# Designing a nanobody against a glutaredoxin domain-containing protein

The target is a glutaredoxin domain-containing protein from Enterococcaceae.

Target sequence: MKTQQLTIYTRPTCLDCQDLKLFLNENNVAYLLKEVATGSQEEEELIALTGNRIVPTLHFQPKGLFKKAQLFTGFAANRQAIIKLLTLA

Starting nanobody, numbered sequentially along its chain: QVQLVESGGGLVQAGGSLRLSCAASGSTSSIVSMGWYRQAPGKQRDFLAVIFRSGSAYYADSVKGRFTISRDNAKNTAYLQMNSLKVEDTAVYYCAAVTGGGLLTDYWGQGTQVTVSS

Co-folded model of the target and the binder:
């Protein structure tokens, strides 16, 4: 049994972000939402995580001392991998 | 908690068809997706298909066009329709579900044997 926390970093004007939210909401997938504004704390967090400010970014954080988090930059570009992760948790 | 029970496995001739069922019980309202995997002796477990709560389905390339996943929300049951079966499809078939009402958590069934004879 595997357990993970999903956090998404988005901007309101981002079409790929809107598609991601729609997909997650339609499937009742819980997530922490971090809206990224230029110069905000959320933008600083995103840059610290990824080295860039590209949205959407999905951050899957597994429960466990030696489990690695997974990061995806872009929803459409990573659709199959994200779907597989949501099926394998 | 979610419990999964697979059924419908058995012996079938190559070219034949078989339909697997996976019945879910327990906290089923939190299920995000249900999927099918298989494992042949000495091999890693392979992803086959997944169906999301919305009804969207996705398939591994190796089974596209031959396998169809569906779900009956009223029965909390997922199905895998397998057509044009080949000897290479011989494996233990596993159902899995992911719940997402807070943290993403996976659950697995015990598996059902499918044997395809030539």

All structures and outcomes here are computed predictions, and none has been checked by experiment.

## Variant 1

Ser33Gln + Ser54Tyr + Leu104Tyr has lower predicted affinity than the starting design. Each of the nanobody's binding loops, the CDRs, gains a larger side chain. Neither design has a reliable position on the target, so contacts cannot explain the difference.

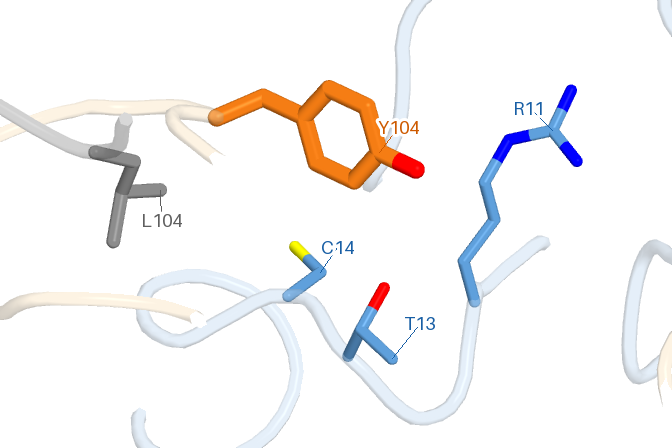
Leu104Tyr (old side chain gray, new orange) near target Arg11, Thr13 and Cys14 (blue), with the old binder laid onto the new pose. Each close-up shows one of several predicted models, with close polar atoms joined by dashes; the description keeps to bonds found in a majority of the models.

## Variant 2

Ser33Gly + Val50Pro + Val98Ala + Thr105Ala is predicted to make the binder inferior to the start. The replacements trim side chains in CDR1 and CDR3 and restrict the CDR2 backbone with proline. No dependable interface emerges.

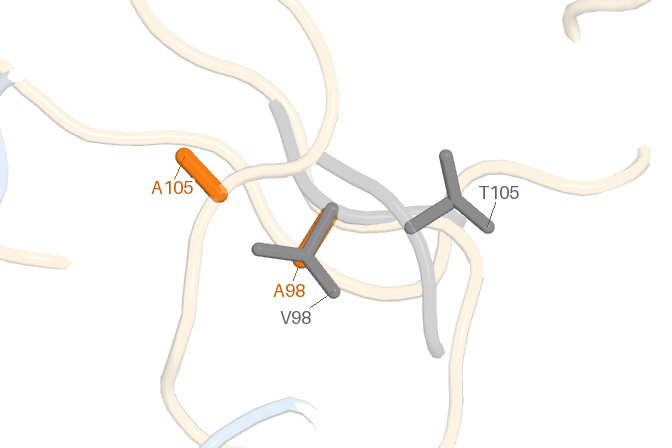
Thr105Ala and Val98Ala, with the old binder superimposed and no target residue close enough to draw.

## Variant 3

For Leu103Val + Leu104Phe, modelled binding is worse than at the start. Both CDR3 positions stay hydrophobic while changing shape, and the binder's placement remains uncertain.

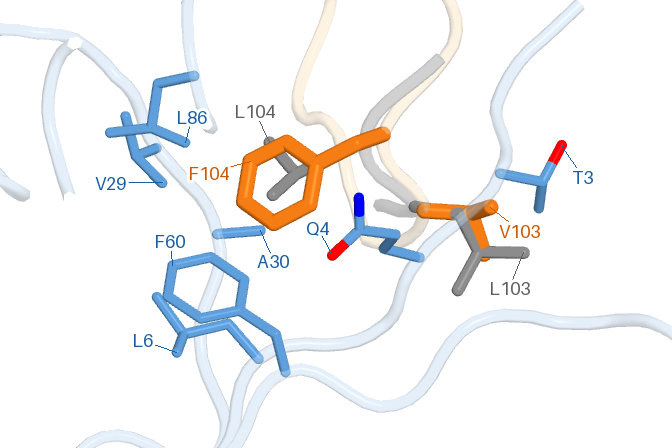
Leu103Val and Leu104Phe with target Leu6, Val29, Phe60 and Leu86.

## Variant 4

With Phe52Tyr + Tyr58Asp + Leu103Ile + Thr105Val, computed binding comes out weaker than at the start. CDR2 gains a negative charge and CDR3 loses a hydroxyl, but there are no trustworthy contacts to interpret.

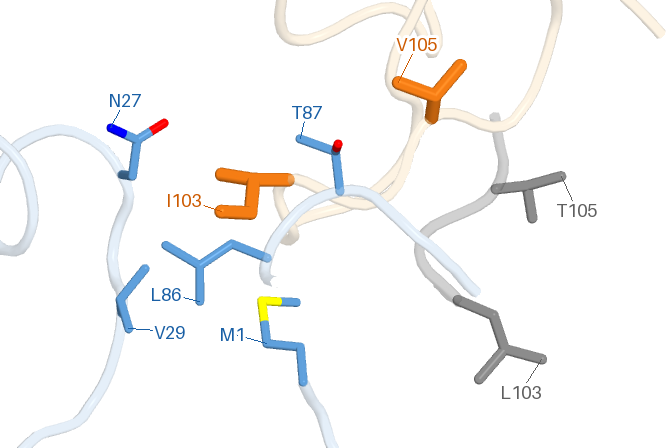
Leu103Ile and Thr105Val near target Asn27, Val29 and Leu86, with the old binder superimposed.

## Variant 5

With Val98Arg + Gly102Asp in place, the binder is expected to underperform the starting design. Adding opposite charges to CDR3 leaves the binding site unresolved.

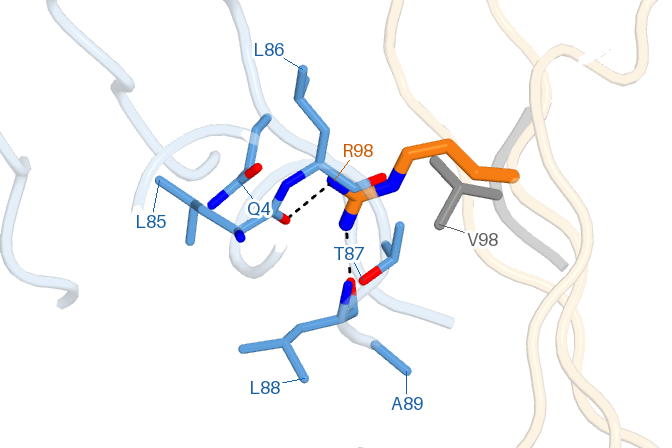
Val98Arg with target Gln4 and Leu85 through Ala89.

## Variant 6

Ser29Gln + Arg53Met + Leu104Phe has lower predicted affinity than the start. CDR1 gains a longer polar side chain, CDR2 loses a positive charge and CDR3 gains a ring, without producing a well-defined complex.

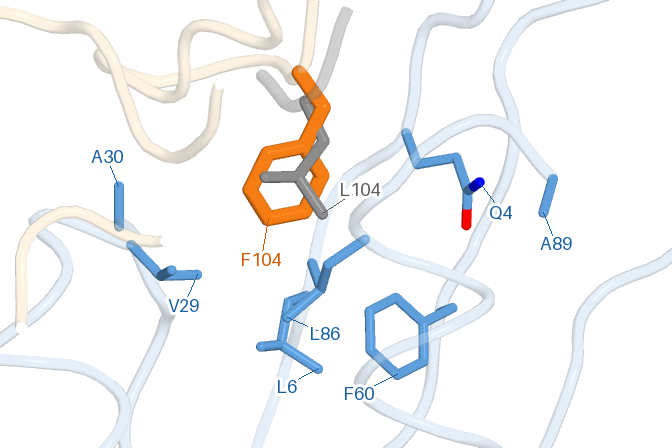
Leu104Phe with target Leu6, Val29, Phe60 and Leu86.

## Variant 7

Ser33Glu + Val98Ala + Gly102Ala + Thr105Arg is predicted to give a poorer binder than the start. The new charges in CDR1 and CDR3 could form salt bridges, but the placement is too uncertain to identify partners.

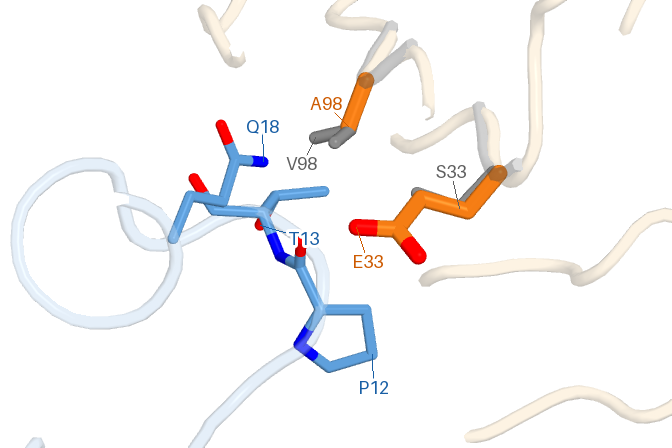
Ser33Glu and Val98Ala near target Pro12, Thr13 and Gln18, with the old binder superimposed.

## Variant 8

For Ser33Ile + Phe52Trp + Leu103Phe + Asp106Met, the modelled interface binds worse than the original. This added hydrophobic bulk, spread over all three CDRs, does not settle the nanobody on a site.

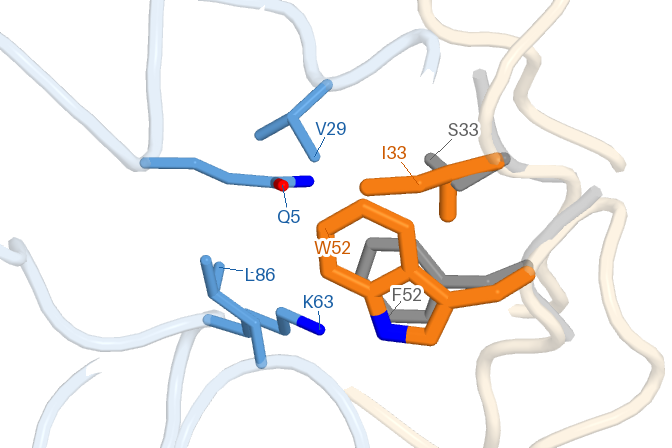
Phe52Trp and Ser33Ile near target Gln5, Val29, Lys63 and Leu86, with the old binder superimposed.

## Variant 9

With Leu104Phe + Thr105Val, computed binding comes out weaker than at the start. CDR3 gains a ring and trades a hydroxyl for a methyl group. Its contacts remain too uncertain to explain the loss.

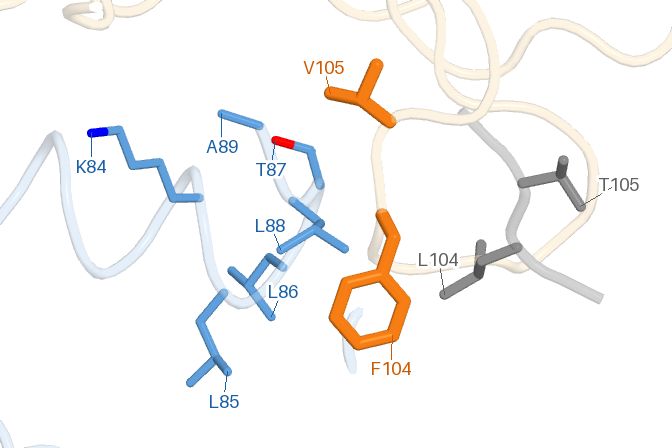
Leu104Phe and Thr105Val near target Lys84 through Ala89, with the old binder superimposed.

## Variant 10

With Tyr58Lys + Leu104Phe, in CDR2 and CDR3, the binder is expected to fall short of the start. Again no clear interface forms. Every variant carrying binder Phe104 has fared worse, but always alongside other replacements, so the ring cannot be singled out.

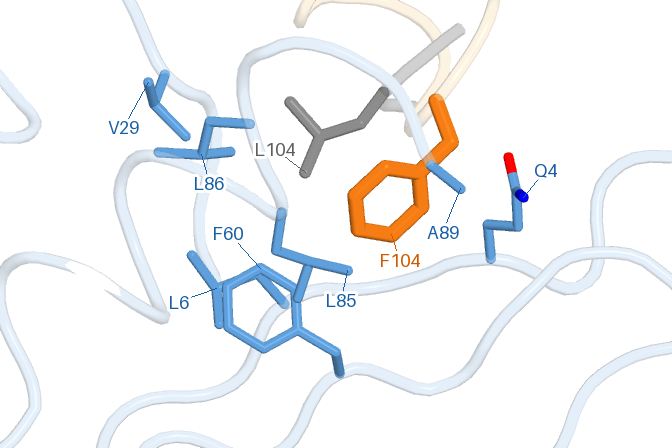
Leu104Phe with target Leu6, Val29, Phe60 and Leu85.

## Variant 11

Val32Met + Tyr58Glu has lower predicted affinity than the start, which remains the best design so far. A longer hydrophobic side chain in CDR1 and an acid in CDR2 yield no reliable contacts.

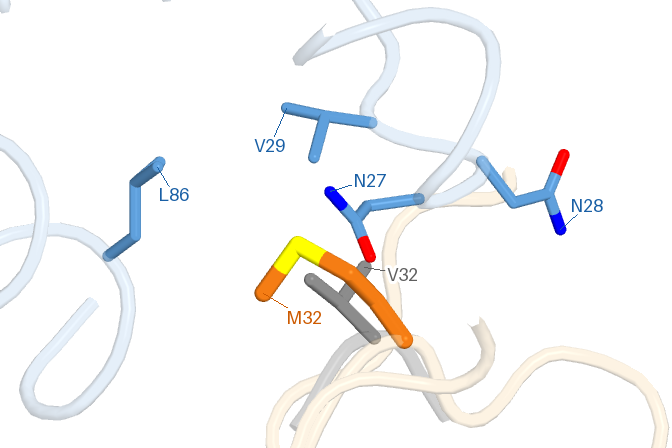
Val32Met with target Asn27, Asn28, Val29 and Leu86.

## Variant 12

Ser56Ile + Asp106Tyr is predicted to make the binder superior to the start, and both replacements are carried forward. The nanobody now has a defined position. In CDR3, Tyr106 lies against both ends of the target chain, at Lys2, Gln4, Thr87, Leu88 and Ala89. Its backbone hydrogen-bonds to that of target Lys2, and its side chain to Gln4 and the Leu85 backbone.

A broad ring with a polar tip plausibly suits this mixed surface. Binder Ile56, in CDR2, makes no consistent contact, which suggests a larger role for the tyrosine, although neither is tested alone.

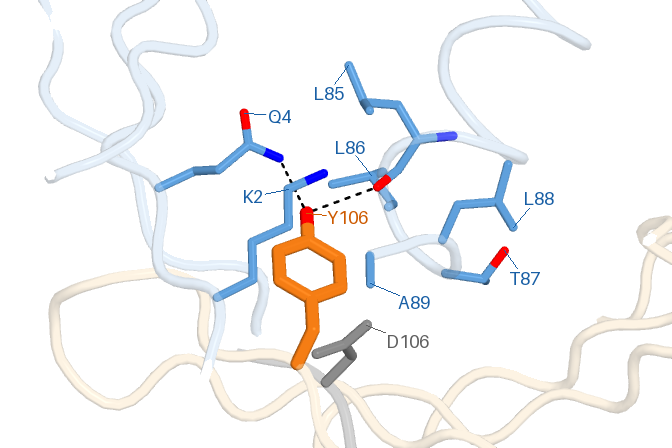
Asp106Tyr with target Lys2, Gln4 and Leu85 through Ala89.

## Variant 13

For Tyr106Phe + Tyr107Asn, modelled binding is far worse than for the best design so far, so variant 12 stays. Phenylalanine lacks the hydroxyl that bonded to target Gln4 and Leu85, and asparagine removes the neighboring CDR3 ring that rested on target Met1. The complex becomes ill-defined, and either loss could be responsible.

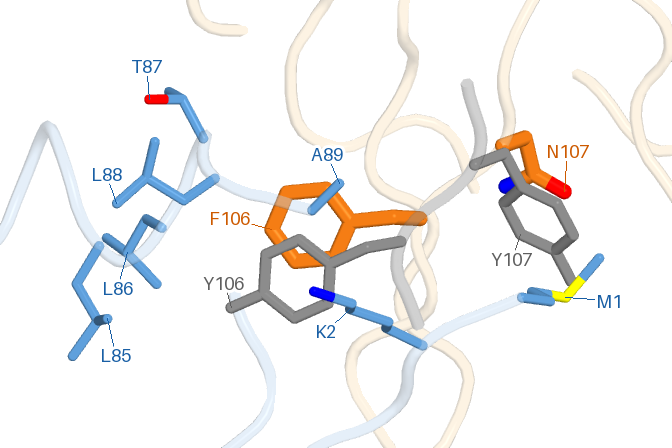
Tyr106Phe and Tyr107Asn with target Met1, Lys2 and Leu85 through Ala89.

## Variant 14

With Ser33Asn + Arg53His + Tyr106Glu, computed binding comes out far stronger than for variant 12, and all three replacements are kept. In CDR1, Asn33 preserves serine's hydrogen bond to the target Leu86 backbone. In CDR2, His53 sits against target Asn28, whereas arginine only grazed Asn27 and Asn28.

Binder Glu106 keeps the backbone pairing with target Lys2, adds a side-chain bond to that backbone, and contacts Met1, Lys2 and Ala89. Tyrosine is therefore dispensable, and a long side chain with a polar end may suffice.

Elsewhere, the binder's Ile31 backbone gains a bond to target Asn28, and framework Phe47 meets target Thr87. Binder Tyr37 and Phe52 lose contact with target Leu88 and Phe23, respectively. The gain may reflect this broader resettling and cannot be assigned to one replacement.

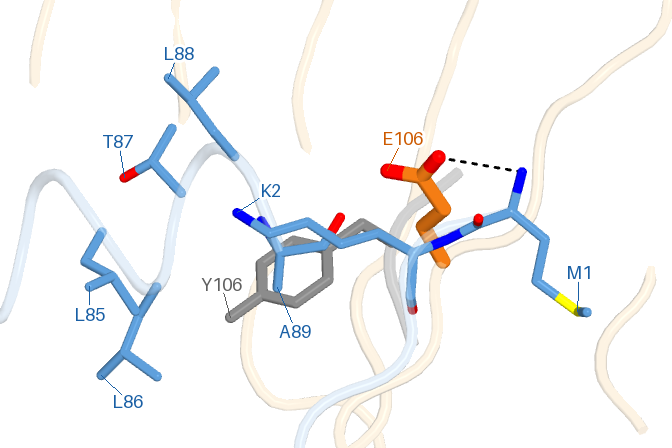
Tyr106Glu with target Met1, Lys2 and Leu85 through Ala89.

## Variant 15

With Val50His + Gly102Asn in place, the binder is expected to outbind variant 14, and it becomes the best design so far. In CDR2, His50 rests on target Thr87, as valine did. In CDR3, glycine brushed target Gln5 and Ala30, while Asn102 finds no steady partner.

These contacts explain little, so the benefit may be indirect. Binder Ile56 now reaches target Phe23, and target Thr87 gains packing from binder Phe52 and Val98, while losing its contact with Phe47 and its backbone bond to Tyr37.

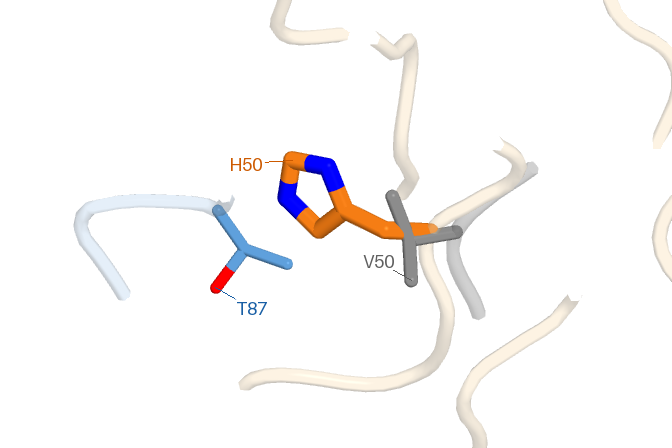
Val50His with target Thr87.

## Variant 16

His50Val + Ser54Gly + Tyr58Leu + Leu103His has higher predicted affinity than variant 15 and is carried forward. In CDR2, the restored Val50 still contacts target Thr87, so histidine seems unnecessary there. Gly54 gives up serine's side-chain bond to target Asn27 but keeps the backbone bond. Leu58 retains hydrophobic packing on target Ile83 and lets go of Lys84. In CDR3, His103 loses target Thr3 but stays against Gln5 and Lys63, polar neighbors that may suit it better than leucine.

Framework Tyr37 regains its packing and hydrogen bond with target Leu88 while leaving Ala89, and binder Phe47 takes over from Phe52 and Val98 at target Thr87. Better framework seating may contribute, but the four replacements cannot be separated.

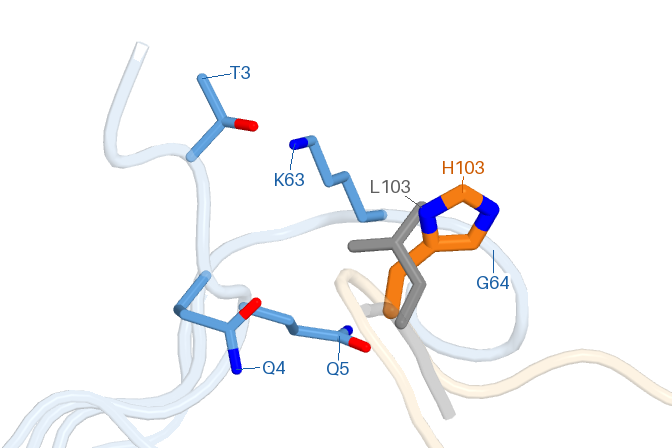
Leu103His with target Thr3, Gln5 and Lys63.

## Variant 17

Val50Pro + Val98Ile + Leu104His is predicted to make the binder far inferior to variant 16, which is retained. Before the change, binder Val50 contacts target Thr87, and binder Val98 contacts target Leu65 and Leu88. Binder Leu104 nestles against target Leu65, Phe66 and Leu86.

Afterwards, no reliable placement remains. Polar histidine may suit that hydrophobic patch poorly, isoleucine may crowd it, or proline may distort CDR2.

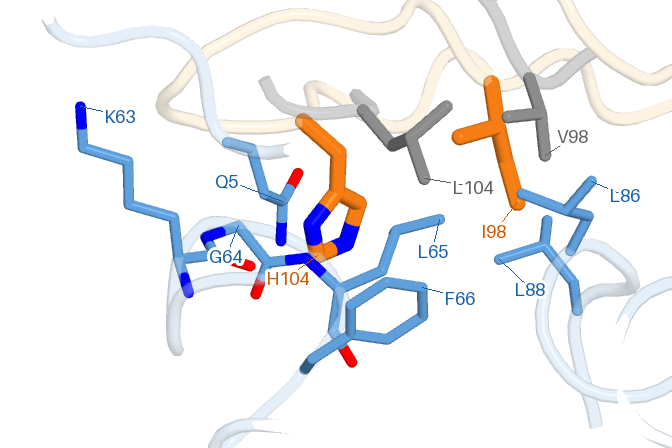
Leu104His and Val98Ile laid onto the earlier pose, near target Leu65, Phe66, Leu86 and Leu88.

## Variant 18

For Phe52Tyr + Gly100Val + Thr105Ser, the modelled interface binds far worse than that of variant 16, and the replacements are dropped. In CDR2, Phe52 had lain against target Asn27, Ile83 and Leu86. In CDR3, Gly100 and Thr105 only skimmed target Asn28 and Leu65, respectively.

Burying a hydroxyl may be costly, or valine may hinder a loop shape that glycine allows. The new complex is too uncertain to tell.

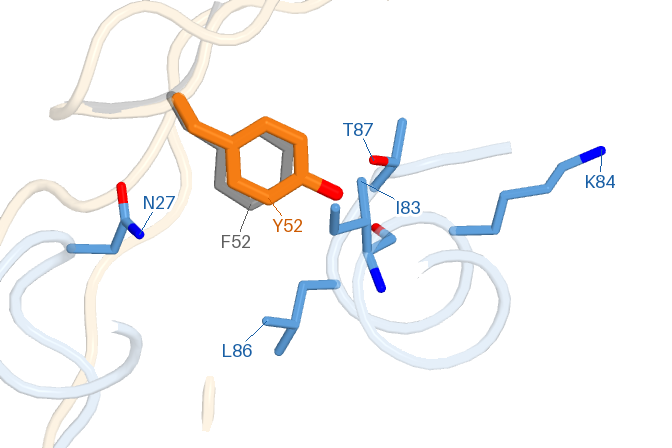
Phe52Tyr laid onto the earlier pose, near target Asn27, Ile83 and Leu86.

## Variant 19

With Ser29Pro + Leu104Thr, computed binding comes out far weaker than for variant 16, and neither replacement is kept. In CDR1, Pro29 loses serine's backbone hydrogen bond to target Asn28, perhaps because proline is rigid and lacks an amide hydrogen.

In CDR3, Thr104 hydrogen-bonds to target Thr3, giving up leucine's backbone bond to Gln5 and its packing on Leu65, Phe66 and Leu86. Binder Val98 and Glu106 also leave target Leu65, and binder Asn102 loses its backbone pairing with target Gln5, although binder Leu58 reaches target Lys84. The new polar bonds apparently cannot offset these losses, and either replacement may contribute.

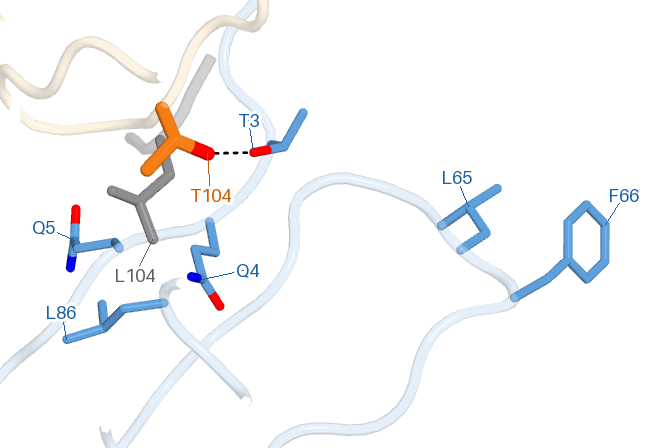
Leu104Thr with target Thr3, Gln5, Leu65, Phe66 and Leu86.

## What this target wants from a binder

Variant 16 is the best design overall, with far better predicted binding than the start. It carries Ser33Asn + Arg53His + Ser54Gly + Ser56Ile + Tyr58Leu + Gly102Asn + Leu103His + Asp106Glu.

Final sequence: QVQLVESGGGLVQAGGSLRLSCAASGSTSSIVNMGWYRQAPGKQRDFLAVIFHGGIALYADSVKGRFTISRDNAKNTAYLQMNSLKVEDTAVYYCAAVTGGNHLTEYWGQGTQVTVSS

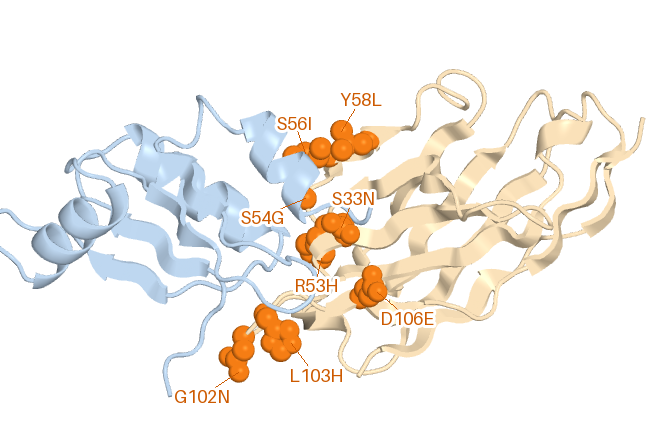
The final complex, with the target pale blue, the binder pale orange and side chains that differ from the start as orange spheres.

The predictions favor hydrophobic cover over two adjoining surfaces. Binder Phe52, Ile56 and Leu58 cover the target helices around Phe23, Ile83 and Leu86. Binder Val98 and Leu104 cover the patch formed by target Leu65, Phe66, Leu86 and Leu88. Binder Val50 and framework Tyr37, Phe47 and Trp108 cradle the target's tail at Thr87 and Leu88.

They also favor backbone hydrogen bonds, linking binder Ser29 and Ile31 to target Asn28, binder Gly54 to target Asn27, and binder Asn102 to target Gln5. A small polar side chain at binder position 33 reaches the target Leu86 backbone, and histidine at 103 fits beside target Gln5 and Lys63. At 106, the favored designs carry a long, polar-tipped side chain, with the final glutamate lying against target Leu65 and Leu88.

The predictions argue against polar residues at binder position 104, proline at 29 or 50, and larger rings at 52. Each caution is tentative, because these replacements always come in combination with others.